The target is the bacterial thiamine biosynthesis protein ThiS.

Target sequence: MPSVHLTRHLYTFFPHLEGQTIVVEASTAGEVVAALERLAPGIGFYICDERGRLRTHVNIFVGKQMIRDRKGLTDAVAADDEVHILQALSGG

Starting nanobody, numbered sequentially along the chain: QLQLVESGGGLVQAGGSMRLSCAASGSSSLRVVGWHRQAPGKQRELVAAILPRGTLYDDSVKGRFTISRDNTKNTVYLQMNSLKVEDTAVYYCARPRAGGGISYYWGQGTQVTVSS

The two are predicted to dock like this:
Amino acid sequence: MPSVHLTRHLYTFFPHLEGQTIVVEASTAGEVVAALERLAPGIGFYICDERGRLRTHVNIFVGKQMIRDRKGLTDAVAADDEVHILQALSGG
Amino acid sequence: QLQLVESGGGLVQAGGSMRLSCAASGSSSLRVVGWHRQAPGKQRELVAAILPRGTLYDDSVKGRFTISRDNTKNTVYLQMNSLKVEDTAVYYCARPRAGGGISYYWGQGTQVTVSS
Repeated sequence: MPSVHLTRHLYTFFPHLEGQTIVVEASTAGEVVAALERLAPGIGFYICDERGRLRTHVNIFVGKQMIRDRKGLTDAVAADDEVHILQALSGG
Repeated sequence: QLQLVESGGGLVQAGGSMRLSCAASGSSSLRVVGWHRQAPGKQRELVAAILPRGTLYDDSVKGRFTISRDNTKNTVYLQMNSLKVEDTAVYYCARPRAGGGISYYWGQGTQVTVSS
């Protein structure tokens, strides 16, 4: 099961995820986000926009690779992958 | 089929207050709900959300808007105080739906118009 790492800001609202290894059953970036929503209801509001697409200030990395499909979130995720969900700090 | 219905919109003078309601048909619980708004020519934006363990607010409405839930009526409210002309928009409630990704069940919207 892939492991998931979140930006520290998200733990303010979902403290039960902090300090734990988050592992999910998922094979795509979209399924990672959906699994997170089931673990932490409402986390999707921070990650995705009103259309379910990745928000412009949010990035998802599978290992060291930024995902390519921000709209469909179809990028593959393997069972031994580390997935990072990060917020860009720029003012735009 | 789940349907979300917003109500409570209308015309109000700046400085006034209004309470919006979001109710669901066919659902037993509105555990996670977001209020969004869309002004003419702008993108729909999240305004407030109620979560199992807290609430969140856009900075533009903090201290003025309060989201709440009445579990006995299965209804989520948005209390809007100190309204400004900039708050004029169609307000939508949404419930997230997890599947192969994130999508939403949307209501049909309720118009809020703030006049100076």

The structures and binding effects described here, however plausible, are computed predictions and have not been measured.

## Design 1

The binder receives valine in place of Ala49 and aspartate in place of Tyr104. Both original residues rest against target Phe45, and Tyr104 also meets target Glu50. The pair is predicted to be harmless, and the starting nanobody remains the reference, the best design so far and the basis for the next. Val49 still meets Phe45, but Asp104 has no lasting contact and the binder shifts. The contacts do not explain why this is tolerated.

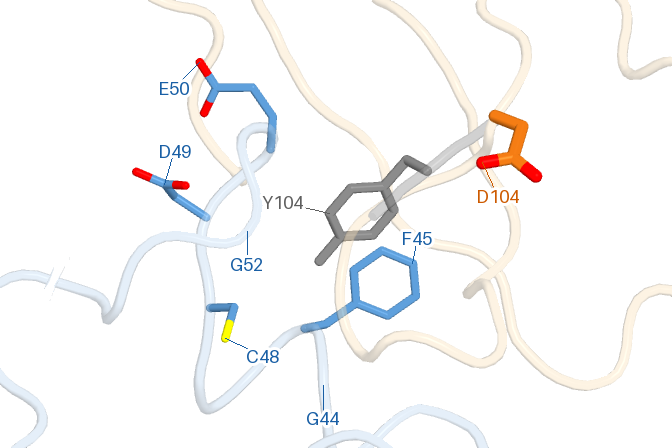
Aspartate (new, orange) in place of Tyr104 (old, gray), with target residues including Phe45 and Glu50 in blue. These views use one predicted model apiece and draw its polar contacts as dashes; the discussion ignores those that don't recur across predictions.

## Design 2

This design has tyrosine in place of Val32, threonine in place of Gly34 and asparagine in place of Thr55. Val32 contacts target Pro41 and Phe45, while Gly34 and Thr55 graze target Phe45 and Phe13, respectively. The result is a predicted loss, with no reliable model of the complex. Added bulk in CDR1 may crowd Phe45.

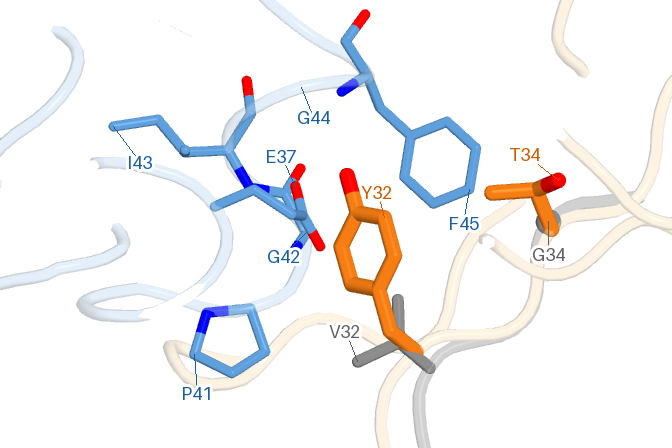
Tyrosine in place of Val32 and threonine in place of Gly34, overlaid on the reference near target Pro41 and Phe45.

## Design 3

Phenylalanine goes in place of Gly34, methionine in place of Leu56 and lysine in place of Tyr104. Gly34 and Tyr104 border target Phe45, and Leu56 lies against target Tyr46. The set is predicted to be harmful. The binder cannot be placed with confidence, perhaps because a ring does not fit where glycine sat.

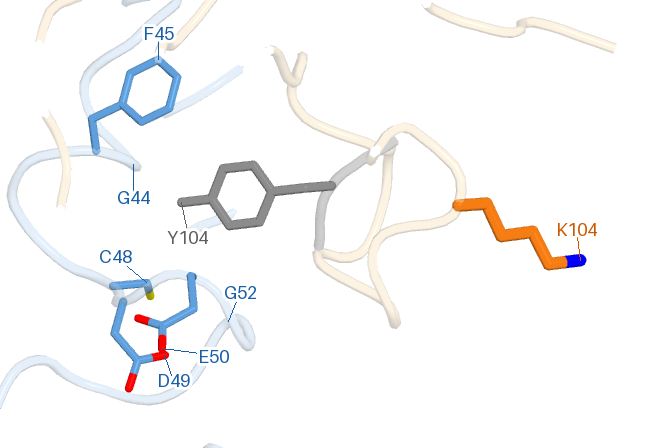
Lysine in place of Tyr104, overlaid on the reference near target Phe45, Asp49 and Glu50.

## Design 4

The replacements are asparagine in place of Leu51, lysine in place of Pro52 and proline in place of Gly101. Leu51 contacts target Phe14 and Gly42, Pro52 meets target Pro41, and Gly101 skims target Gly30 and Ala34. A predicted loss follows, and the binding geometry is uncertain. Polar asparagine may be a poor partner for Phe14, although its effect is not isolated.

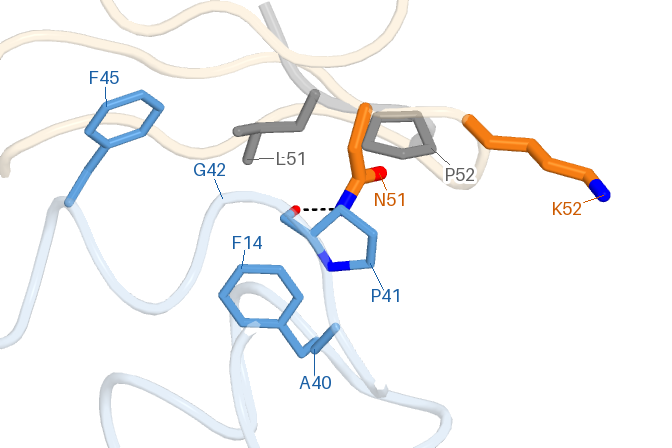
Asparagine in place of Leu51 and lysine in place of Pro52, with target Phe14, Pro41 and Gly42.

## Design 5

CDR3 takes phenylalanine in place of Ile102 and aspartate in place of Tyr104. Ile102 sits among target Val33, Glu37 and Cys48, and Tyr104 against target Phe45 and Glu50. The pair is predicted to be harmful and yields no dependable complex. Since Asp104 is tolerated in design 1, the bulkier Phe102 is the likelier cause.

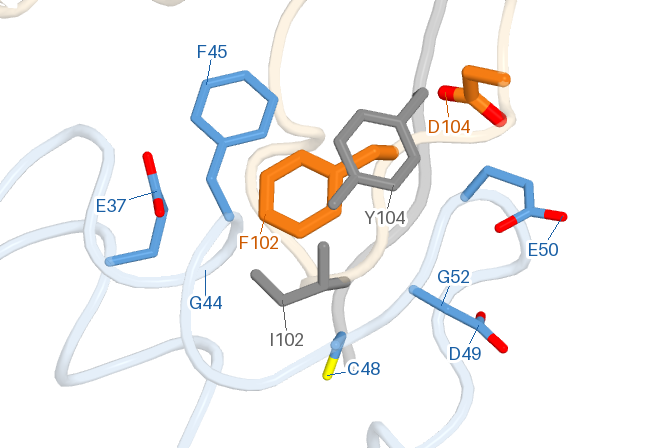
Phenylalanine in place of Ile102 and aspartate in place of Tyr104, overlaid on the reference near target Glu37, Phe45 and Cys48.

## Design 6

Here the binder has threonine in place of Leu51, leucine in place of Arg53 and glutamine in place of Gly100. Leu51 covers target Phe14 and Gly42, Arg53 brushes target His16, and Gly100 shares a backbone hydrogen bond with target Glu31. The outcome is a predicted loss. No trustworthy arrangement emerges, but as in design 4, lost hydrophobic surface at position 51 may contribute.

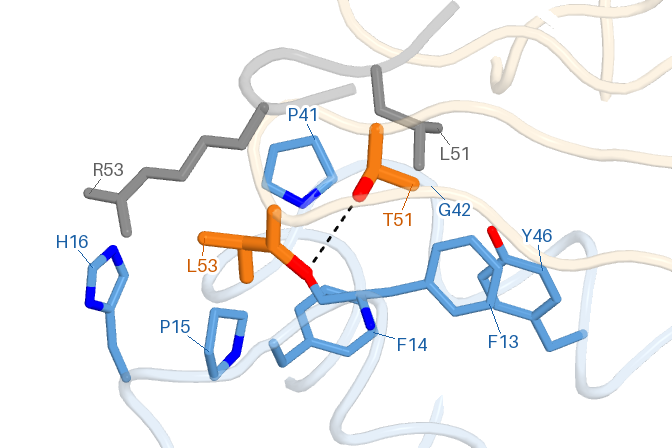
Threonine in place of Leu51 and leucine in place of Arg53, with target Phe14, His16 and Gly42.

## Design 7

Valine goes in place of Pro96, which contacts target Glu37 and Phe45, and lysine in place of Gly101, which skims target Gly30 and Ala34. The predicted gain is large, and this design becomes the reference.

Val96 keeps both partners and Lys101 settles against Gly30. The backbones of binder Ala98 and Gly99 now hydrogen-bond to target Arg38, and Leu51 reaches target Phe13, while Pro52's contact and Gly100's hydrogen bond are lost. Replacing a constrained proline and a flexible glycine together probably reshapes CDR3 to fit the target helix.

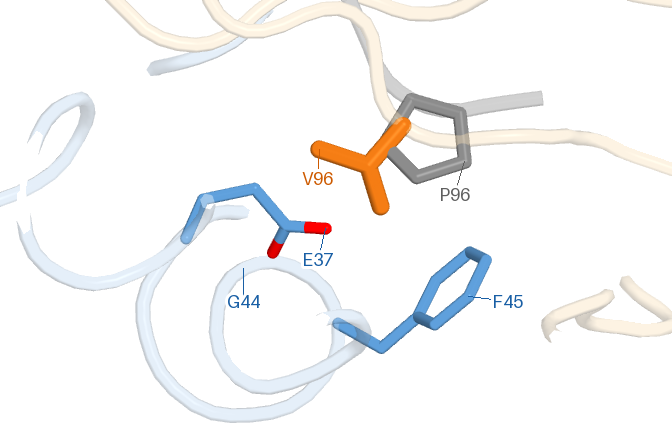
Valine in place of Pro96, with target Glu37, Gly44 and Phe45.

## Design 8

The binder receives methionine in place of Val33, which grazes target Phe45, and glutamate in place of Arg53, which contacts target Pro15. Together they are predicted to be harmful. Both positions keep their contacts and binder Val32 gains one with Phe45, but Leu51 leaves target Phe13 and Ala98 leaves target Ala34. This suggests a poorer seating of the loops.

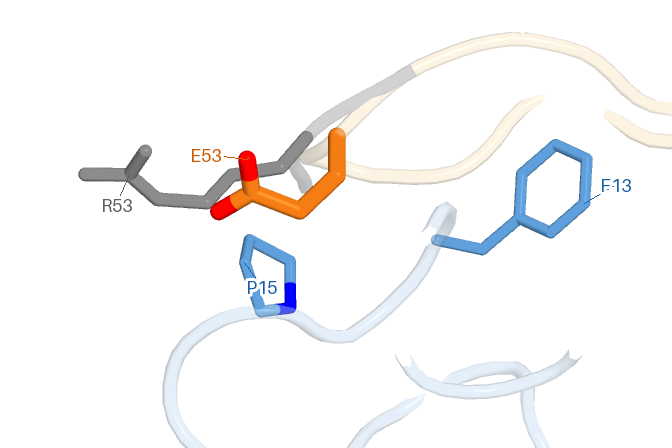
Glutamate in place of Arg53, with target Phe13 and Pro15.

## Design 9

Proline returns in place of Val96, with serine in place of Gly99 and tyrosine in place of Gly100. Val96 contacts target Glu37 and Phe45, Gly99 bonds to target Arg38, and Gly100 skims target Gly30, Glu31 and Ala34. The predicted loss is large. Pro96 keeps the same partners, but both bonds to Arg38 disappear along with Ala98's packing, so the CDR3 fit of design 7 is probably undone.

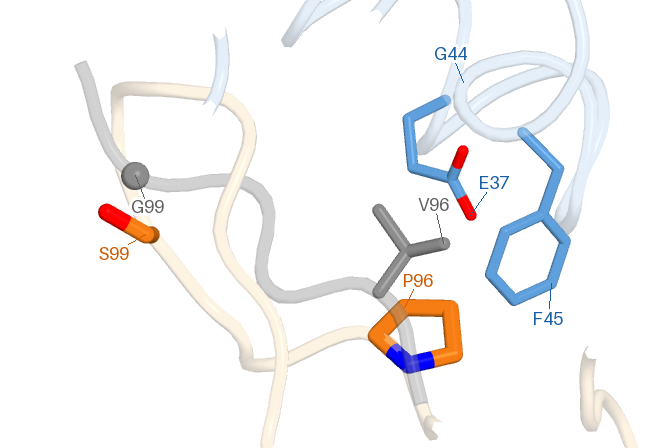
Proline in place of Val96 and serine in place of Gly99, with target Glu37, Gly44 and Phe45.

## Design 10

This design puts tryptophan in place of binder Val33, glutamine in place of Gly100 and tryptophan in place of Lys101. The first two make only marginal contact, whereas Lys101 rests on target Gly30. The set is predicted to be very harmful. Two large rings may be hard to accommodate, but there is no reliable complex to confirm this.

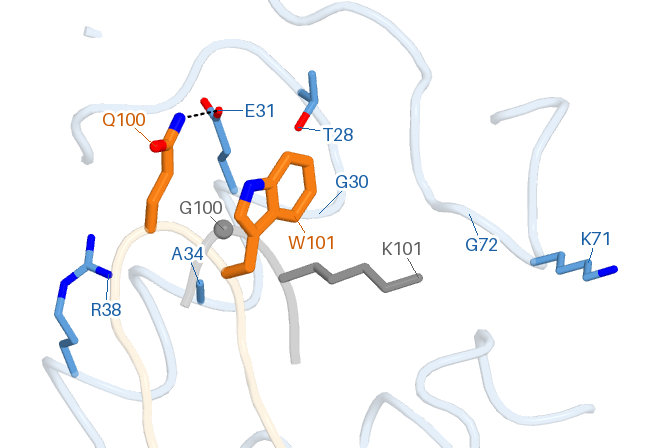
Tryptophan in place of Lys101 and glutamine in place of Gly100, with target Gly30, Glu31 and Ala34.

## Design 11

Alanine in place of Val32 accompanies methionine in place of Val33 and glutamate in place of Arg53. Binder Val32 contacts target Pro41, Val33 grazes target Phe45, and Arg53 meets target Pro15. The combination is predicted to be helpful and becomes the reference.

The three positions keep their partners, while binder Arg31 gains Pro41 and Val96 gains target Gly44. Only Ala32 distinguishes this design from design 8, so it makes the difference in this setting. Its smaller side chain probably lets the binder settle closer.

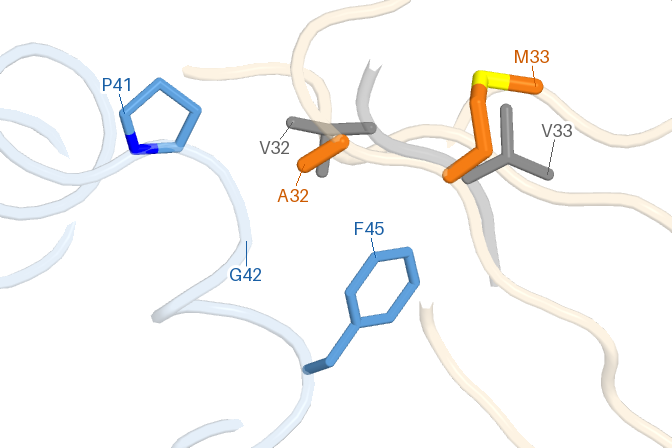
Alanine in place of Val32 and methionine in place of Val33, with target Pro41, Gly42 and Phe45.

## Design 12

The replacements are asparagine in place of Ala32, glutamate in place of Ala94 and threonine in place of Ala98. Ala32 contacts target Pro41, Ala94 brushes target Phe45, and Ala98 engages target Ala34, Glu37 and Arg38. A large predicted loss results, leaving the binder's position unresolved. Larger polar groups may not fit these sites, particularly a charge beside Phe45.

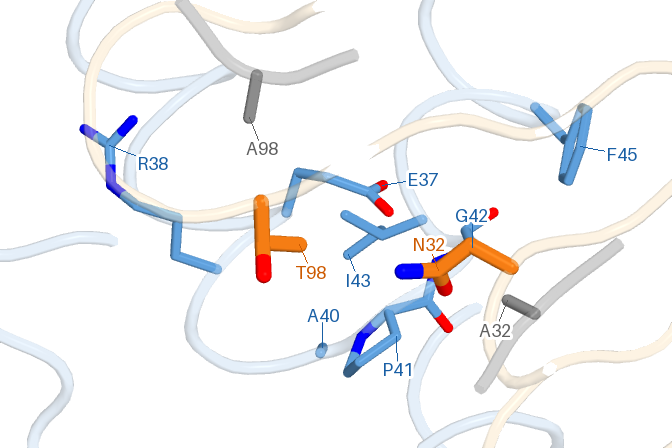
Threonine in place of Ala98 and asparagine in place of Ala32, overlaid on the reference near target Glu37, Arg38 and Pro41.

## Design 13

Threonine goes in place of Ala32, which rests on target Pro41, and tyrosine in place of Gly100, which lightly touches target Gly30, Glu31 and Ala34. The pair is predicted to be very harmful. Thr32 adds target Gly42 and Tyr100 forms a backbone hydrogen bond with target Glu31, while binder Arg31 loses Pro41. These changes do not readily explain so large an effect.

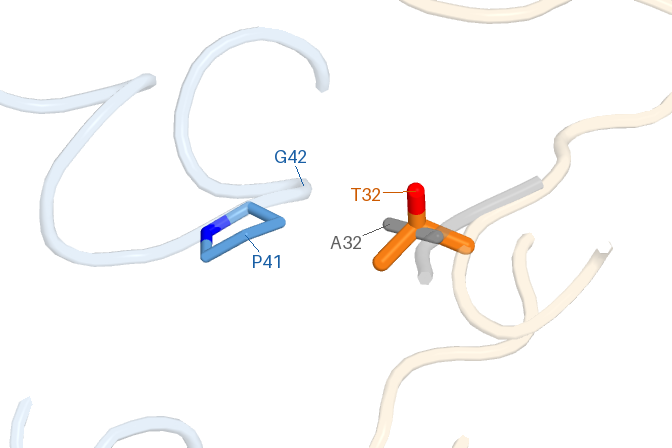
Threonine in place of Ala32, with target Pro41 and Gly42.

## Design 14

CDR3 takes alanine in place of Gly99, whose backbone bonds to target Arg38, and tyrosine in place of Gly100, which skims the same helix. The pair is predicted to be harmless, and the reference is unchanged. Ala99 loses the bond and Ile102 leaves target Ala34, but Tyr100's backbone bond to target Glu31 may compensate. Tolerance of Tyr100 here points to Thr32 as the likely problem in design 13.

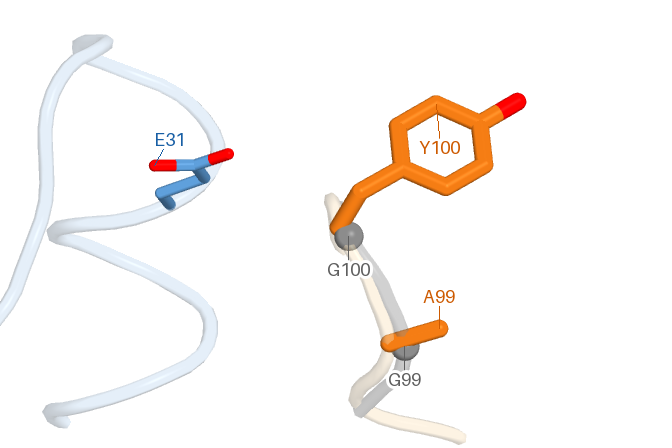
Tyrosine in place of Gly100 and alanine in place of Gly99, with target Glu31.

## Design 15

CDR2 receives leucine in place of Pro52, which contacts target Pro41, and serine in place of Gly54, which has no consistent partner. The result is a predicted gain, and both replacements enter the reference. Leu52 spans target His16 and Pro41 and shares a backbone hydrogen bond with the latter. Ser54 hydrogen-bonds to the backbone of target Phe13. Either could anchor the loop more firmly.

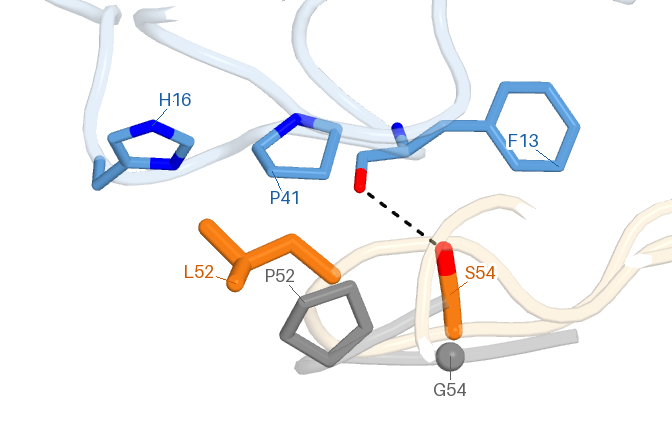
Leucine in place of Pro52 and serine in place of Gly54, with target Phe13, His16 and Pro41.

## Design 16

The binder has asparagine in place of Gly34, tryptophan in place of Leu52 and leucine in place of Ala98. Gly34 grazes target Phe45, Leu52 contacts target His16 and Pro41, and Ala98 engages target Ala34, Glu37 and Arg38. The predicted loss is large, and the complex cannot be modelled reliably. Every replacement adds bulk, so crowding at any of these sites is plausible.

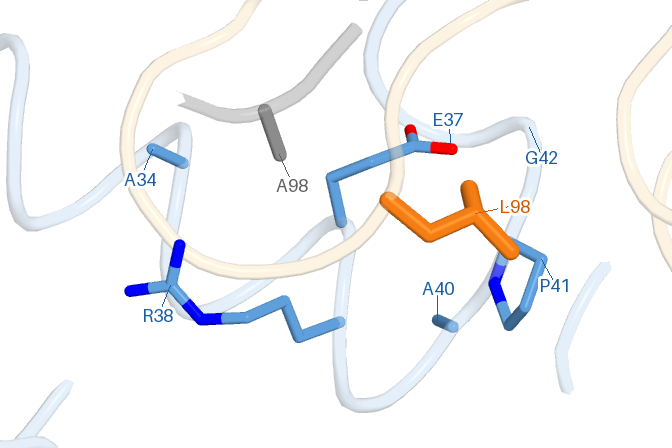
Leucine in place of Ala98, overlaid on the reference near target Ala34, Glu37 and Arg38.

## Design 17

This design has glutamate in place of Arg31, proline in place of Leu52 and methionine in place of Leu56. Arg31 brushes target Pro41, Leu52 holds target His16 and Pro41, and Leu56 meets target Phe13. The set is predicted to be helpful and becomes the reference.

Binder Glu31 now rests on Pro41, and flexible Met56 bridges target Phe13 and Tyr46. These additions may outweigh the contacts and hydrogen bond given up with Leu52, though no single replacement can be credited.

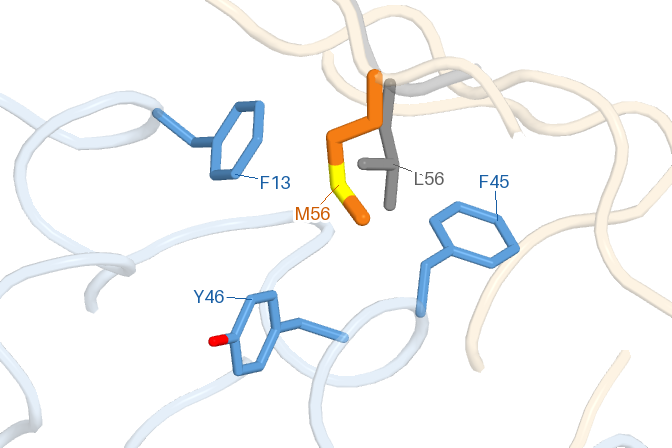
Methionine in place of Leu56, with target Phe13, Phe45 and Tyr46.

## Design 18

Isoleucine goes in place of Leu51, aspartate in place of Ser54 and phenylalanine in place of Ile102. Leu51 contacts target Phe13, Phe14 and Gly42, Ser54 bonds to Phe13, and Ile102 sits among target Val33, Ala34, Glu37 and Cys48. The combination is predicted to be very harmful and gives no dependable complex. Phe102 may be too large, as suspected in design 5, but the CDR2 replacements could also contribute.

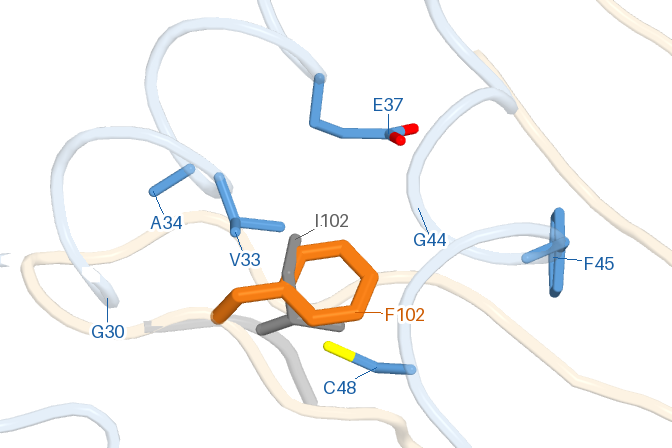
Phenylalanine in place of Ile102, with target Val33, Ala34, Glu37 and Cys48.

## What the predictions favor

Design 17 is the best overall, with a confidently modelled interface and a large predicted gain over the start. It carries Glu31, Ala32, Met33, Glu53, Ser54, Met56, Val96 and Lys101.

Final sequence: QLQLVESGGGLVQAGGSMRLSCAASGSSSLEAMGWHRQAPGKQRELVAAILPESTMYDDSVKGRFTISRDNTKNTVYLQMNSLKVEDTAVYYCARVRAGGKISYYWGQGTQVTVSS

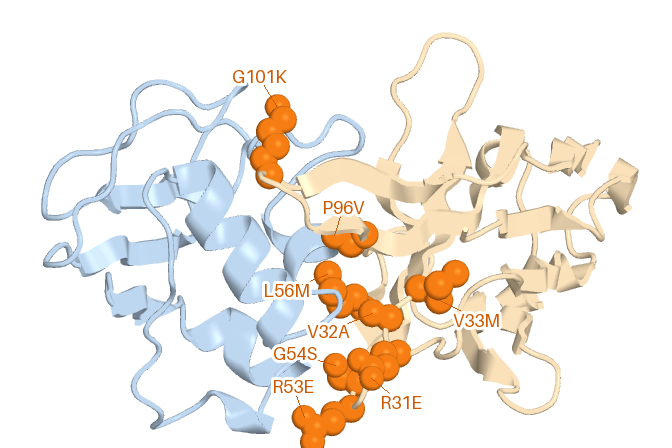
The final complex, with the target pale blue, the binder pale orange and side chains that differ from the start as orange spheres.

The predictions favor a largely hydrophobic enclosure for target Phe45, formed by binder His36, Leu46, Ala49, Val96 and Tyr104, with Arg44 and Trp106 against target Glu50. Tyr104 also hydrogen-bonds to the target backbone, although it appears replaceable in the starting design. Around target Phe13, Phe14 and Tyr46, they favor hydrophobic Leu51 and Met56 and a small hydrogen-bonding residue at position 54. Nearby, Glu53 bonds to target His16. Against target Pro41, alanine is preferred at position 32.

Along the target helix from Gly30 to Arg38, the favored CDR3 combines Val96 and Lys101 with a small Ala98 and an aliphatic Ile102, and makes its hydrogen bonds through the backbone. The predictions argue against larger residues at binder positions 32, 34 and 98, polar ones at 51, proline at 96 and phenylalanine at 102. Most of these cautions are inferred from replacements made in combination.